A tyrosine, displayed on a helix among aliphatic and charged neighbours, is the most distinctive residue of the site studied here on a type II toxin-antitoxin system RelE/ParE family toxin from Jiella. The binder was a 118-residue nanobody, numbered sequentially along its chain. All structures and binding effects were computed rather than measured, and may be mistaken.

Target sequence: MSRLHFTPAADRDLAAIYIYSYARFGQAQADRYVTEIVRRCEAVASGRLPSRDASRYRKGLRSHRTGSHIVFHLDSGRGELLVVRILHSRMRLDDHL

Starting nanobody: QVQLVESGGGLVQPGGSLRLSCVASGFTLDYFFLNWFRQAPGKEREFVAGVFSPTGFAYYADSVKGRFTVSRDDAKNTVYLQMNSLKPEDTGVYYCKRIDYDEPTTLWGQGTQVTVSS

In the starting model, that tyrosine, target Y18, hydrogen-bonded to binder N35 and lay against binder F47 and Y59. Binder F33 and F52 covered a hydrophobic patch formed by target F6, L14, V34 and V38, while binder K97 formed a salt bridge with target D31.

## Variant 1: F57→M

The binder was changed by F57→M in CDR2, and the predicted result was impaired binding. The phenylalanine had lain across target D11, R12 and A15, whereas methionine kept only D11. A flexible chain probably covered this stretch of helix less well than a flat ring. The change was dropped.

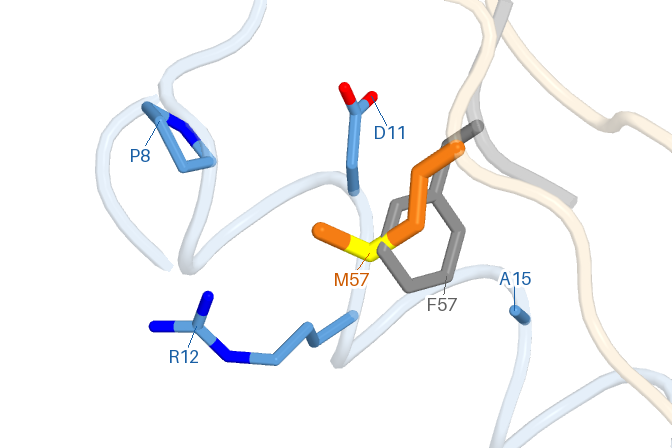
F57→M beside target P8, D11, R12 and A15, with the old side chain in gray, the new one in orange and target residues in blue. Only one of the repeated predictions is pictured each time, with dashes for its possible hydrogen bonds; some don't hold up in repeat predictions, and the text doesn't count them.

## Variant 2: D100→Y

With D100→Y applied in CDR3, binding was predicted to strengthen. Both residues only grazed target T35, and some packing elsewhere was lost, so the contacts did not explain the gain. Removing a negative charge may have helped on a face bearing target D31 and E42. This variant became the running best.

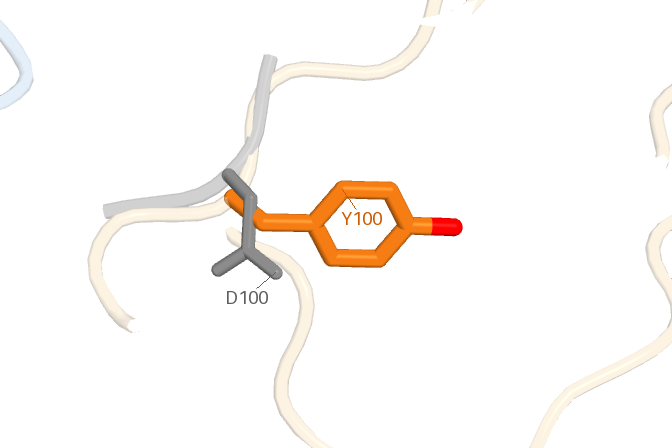
D100→Y, with no target residue near enough to be drawn.

## Variant 3: F32→I, F57→K, Y59→Q, K97→P

Together, F32→I, F57→K, Y59→Q and K97→P yielded a binder expected to grip far less firmly than the running best. No reliable binding arrangement emerged. The set removed aromatics that had touched target V38 and the D11–A15 stretch, along with the lysine paired with target D31. No single change could be blamed, and none was kept.

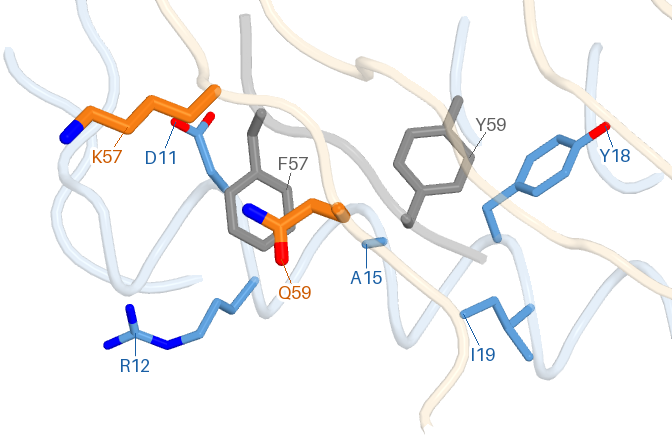
Y59→Q and F57→K near target D11, R12, A15, Y18 and I19.

## Variant 4: F57→V

Our calculations indicated that F57→V disfavored complex formation. Valine held on to target D11 and R12 but did not reach A15. As with methionine, reduced coverage of the helix was a plausible cause, and new packing elsewhere on target I19 and T35 did not compensate. The running best was unchanged.

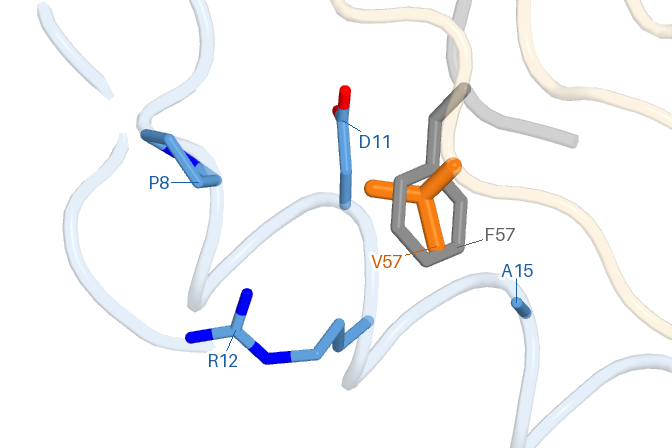
F57→V beside target P8, D11, R12 and A15.

## Variant 5: P54→Q, F57→V, I99→L, T106→G

In terms of predicted binding, the combination of P54→Q, F57→V, I99→L and T106→G improved on the running best. In CDR3, L99 touched target T35 as well as D31, where isoleucine had touched only D31. In CDR2, Q54 brushed target L4 and H5, which proline had not, and V57 again missed A15. Position 106 made no stable contact in either form.

Since F57→V alone had been unfavorable, the gain presumably depended on one or more of its companions. All four changes were carried forward.

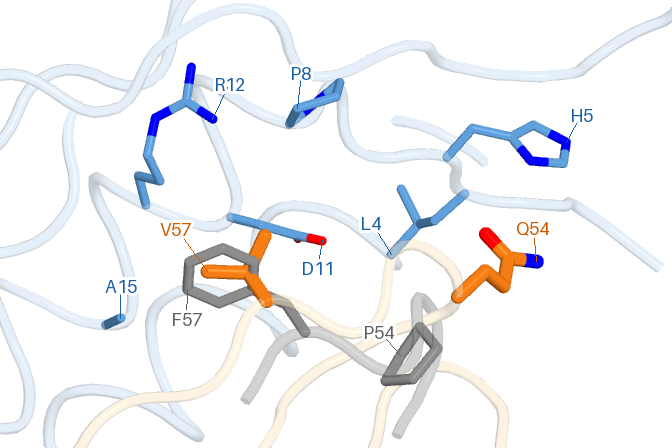
F57→V and P54→Q near target L4, H5, P8, D11, R12 and A15.

## Variant 6: N35→I, Y59→F, K97→S, Y101→R

The binder was changed by N35→I, Y59→F, K97→S and Y101→R, and the computed effect was weaker binding. I35 replaced a hydrogen bond to target Y18 with packing, and S97 gave up the salt bridge to target D31. R101 paired with target E42 but left V38 and R39, while F59 preserved the tyrosine's contacts. The new ion pair apparently did not offset the combined losses, and the set was rejected.

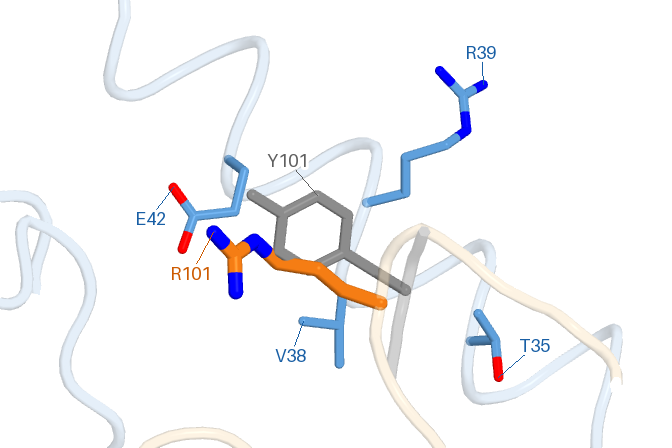
Y101→R beside target T35, V38, R39 and E42.

## Variant 7: F33→L, S53→R, K97→Y, D102→Y

When F33→L, S53→R, K97→Y and D102→Y were applied, binding was expected to weaken. L33 left target L14, V34 and V38 for Y18. Y97 traded the salt bridge with target D31 for hydrogen bonds and packing at Q27 and D31, and Y102 traded one with target R39 for a backbone hydrogen bond. Position 53 had no steady contact before or after. The individual effects could not be separated, and nothing was retained.

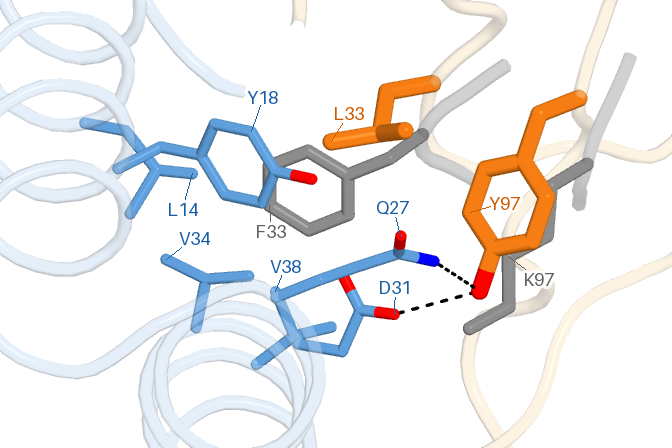
K97→Y and F33→L near target L14, Y18, Q27, D31, V34 and V38.

## Variant 8: D102→S

D102→S yielded a binder predicted to grip about as firmly as the running best. The CDR3 aspartate had formed a salt bridge with target R39, and serine made no lasting contact. That pair therefore seemed to contribute little, as is common for ion pairs exposed to water. D102 was kept.

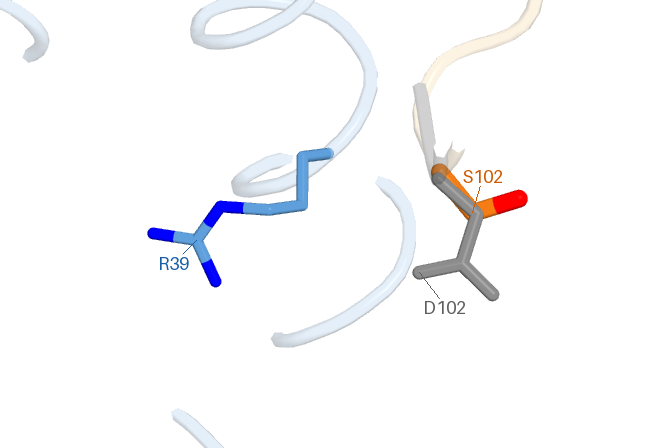
D102→S beside target R39.

## Variant 9: T55→H

Our calculations indicated that T55→H in CDR2 was roughly neutral toward complex formation. Histidine preserved the threonine's packing on target P8 and D11 and its hydrogen bond to D11. It also reached target T7 and bonded to the backbone of F6, but the cost of desolvating a larger polar group may have cancelled these additions. T55 stayed.

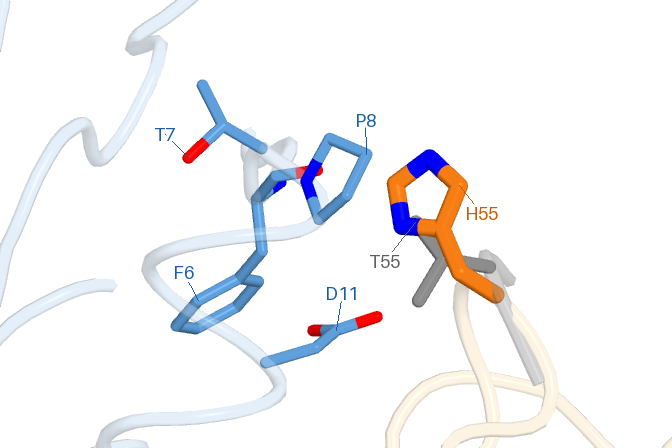
T55→H beside target F6, T7, P8 and D11.

## Variant 10: L99→Y

In terms of modelled binding, L99→Y was a large step backward from the running best. Tyrosine gained a hydrogen bond to target D31 but lost the leucine's contact with T35. Binder F33 also lost target L14 and V38, and binder F52 lost target F6, suggesting that the bulky ring disturbed the neighbouring hydrophobic packing. The change was discarded.

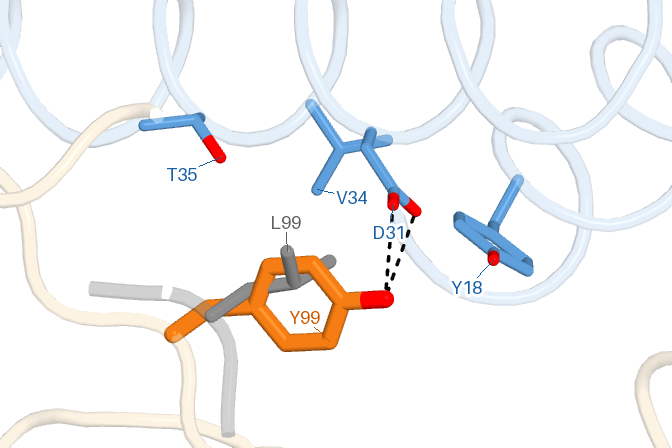
L99→Y near target Y18, D31, V34 and T35.

## Variant 11: Y31→P

The binder was changed by Y31→P in CDR1, with impaired binding as the predicted consequence. Tyrosine had rested on the target strand at L4 and hydrogen-bonded to its backbone, whereas proline merely skimmed target S2, L4 and V38. Proline's short reach and lack of a hydrogen-bond donor probably accounted for the loss. Y31 was retained.

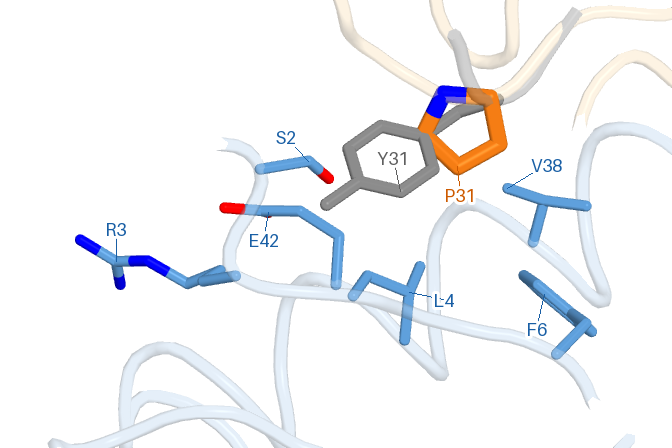
Y31→P near target S2, R3, L4, F6, V38 and E42.

## Variant 12: Y101→T

With Y101→T applied in CDR3, the interaction was expected to strengthen. Threonine kept the packing on target V38 and R39, lost a backbone hydrogen bond to R39, and hydrogen-bonded to target E42, which tyrosine had only lain against. Binder Y100 now also bonded to E42, and binder Y31 reached target F6, although binder F33 lost V38. The smaller side chain may have let its neighbours settle closer. This variant became the running best.

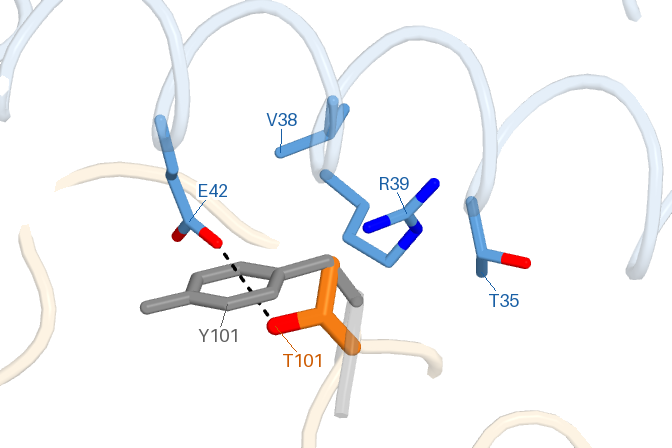
Y101→T beside target T35, V38, R39 and E42.

## Variant 13: F33→L

F33→L in CDR1 yielded a binder computed to grip far less firmly than the running best. As in variant 7, leucine touched target Y18 in place of L14 and V34. Binder L99 also lost target T35, and binder Y100 lost its hydrogen bond to target E42. Hydrophobicity alone seemed insufficient without the ring's length and shape, and F33 was kept.

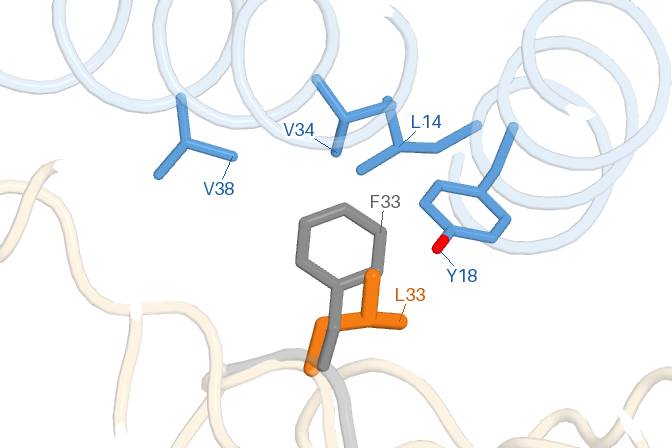
F33→L near target L14, Y18, V34 and V38.

## Variant 14: Y31→V, S53→W, L99→F, T101→W

Our calculations indicated that Y31→V, S53→W, L99→F and T101→W together strongly disfavored complex formation. V31 kept none of the tyrosine's contacts with target L4, F6, V38 and E42, and W53 lost the hydrogen bond that serine now made to target D11. F99, like Y99 earlier, missed target T35. W101 lay against target M1, V38 and E42 but gave up the hydrogen bond to E42. Any of these losses could have contributed, and the set was dropped.

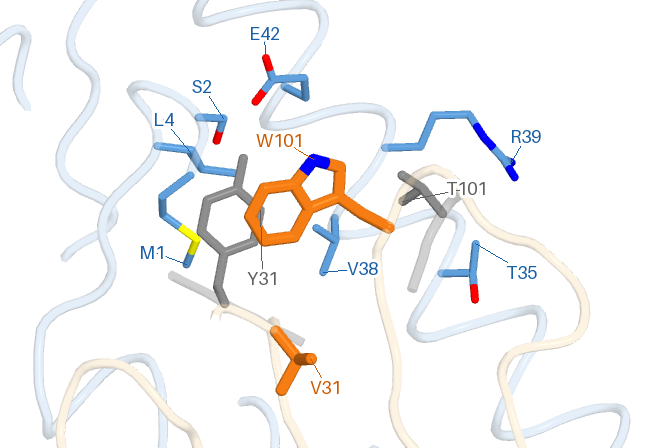
T101→W and Y31→V near target M1, L4, V38, R39 and E42.

## Variant 15: Y31→W, F33→G, S53→R, Y100→D

In terms of predicted binding, the set Y31→W, F33→G, S53→R and Y100→D fell far behind the running best. W31 touched target L4 and H5 but left F6, V38 and E42, and G33 had no side chain to offer target L14 and V34. R53 and D100 lost hydrogen bonds to target D11 and E42, respectively. The damage could not be apportioned, and no change was kept.

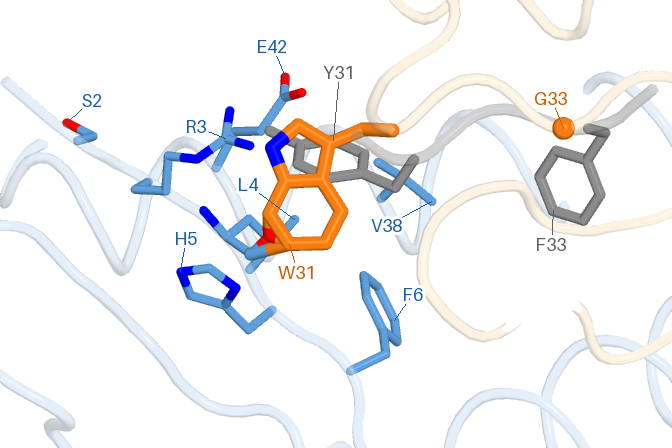
Y31→W and F33→G near target L4, H5, F6, V38 and E42.

## Variant 16: S53→R

The binder was changed by S53→R in CDR2, and severe impairment of binding was predicted. Serine had hydrogen-bonded to target D11, but arginine found no stable partner despite its complementary charge. Binder Y31 also came away from target L4, F6 and V38. The long side chain probably did not fit, consistent with the lack of contact by every large residue tried here. S53 was retained.

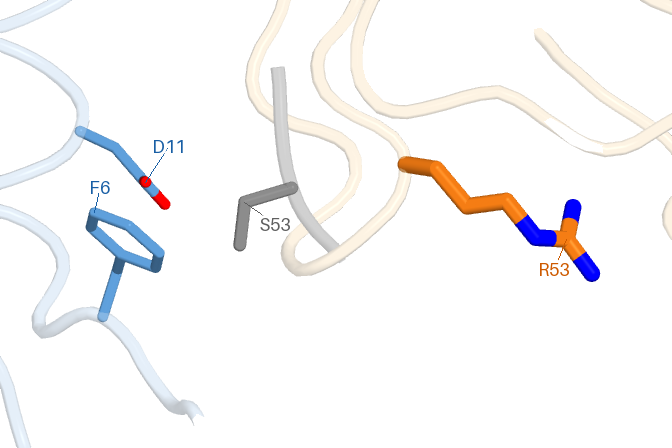
S53→R beside target F6 and D11.

## The resulting design

Variant 12 was the best design overall, carrying P54→Q, F57→V, I99→L, D100→Y, Y101→T and T106→G. It was predicted to bind far better than the starting nanobody, with a confidently modelled interface.

Final sequence: QVQLVESGGGLVQPGGSLRLSCVASGFTLDYFFLNWFRQAPGKEREFVAGVFSQTGVAYYADSVKGRFTVSRDDAKNTVYLQMNSLKPEDTGVYYCKRLYTDEPTGLWGQGTQVTVSS

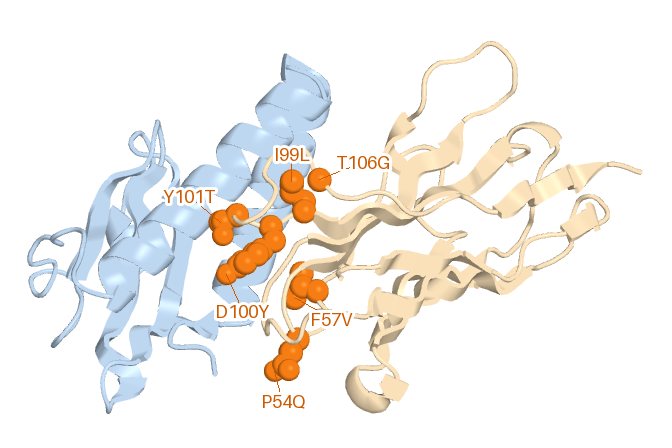
The final complex, with the target in pale blue, the binder in pale orange and side chains that differ from the start as orange spheres.

## What the predictions favor

The predictions favored aromatic coverage of the target's hydrophobic patch, with binder F33 on L14 and V34 and binder Y31 spanning L4, F6, V38 and E42. Binder F52 shared this patch, and framework F37, F47 and W108 covered the target from Y18 to Q27, though these were never varied. At binder position 57, phenylalanine was preferred in single changes, and valine was accepted only in combination.

Acidic target residues were best met by hydroxyl groups, from binder S53 and T55 at D11 and from binder Y100 and T101 at E42, although histidine served about equally at 55. Target D31 and T35 suited an aliphatic residue such as binder L99. The salt bridge from binder K97 to target D31 persisted but was never tested alone, while that from binder D102 to target R39 appeared dispensable.

The models argued against shrinking binder positions 31 or 33, placing a long or bulky residue at 53, introducing an aromatic ring at 99 and restoring aspartate at 100. Added polar contacts were not expected to help when they came at the expense of hydrophobic packing.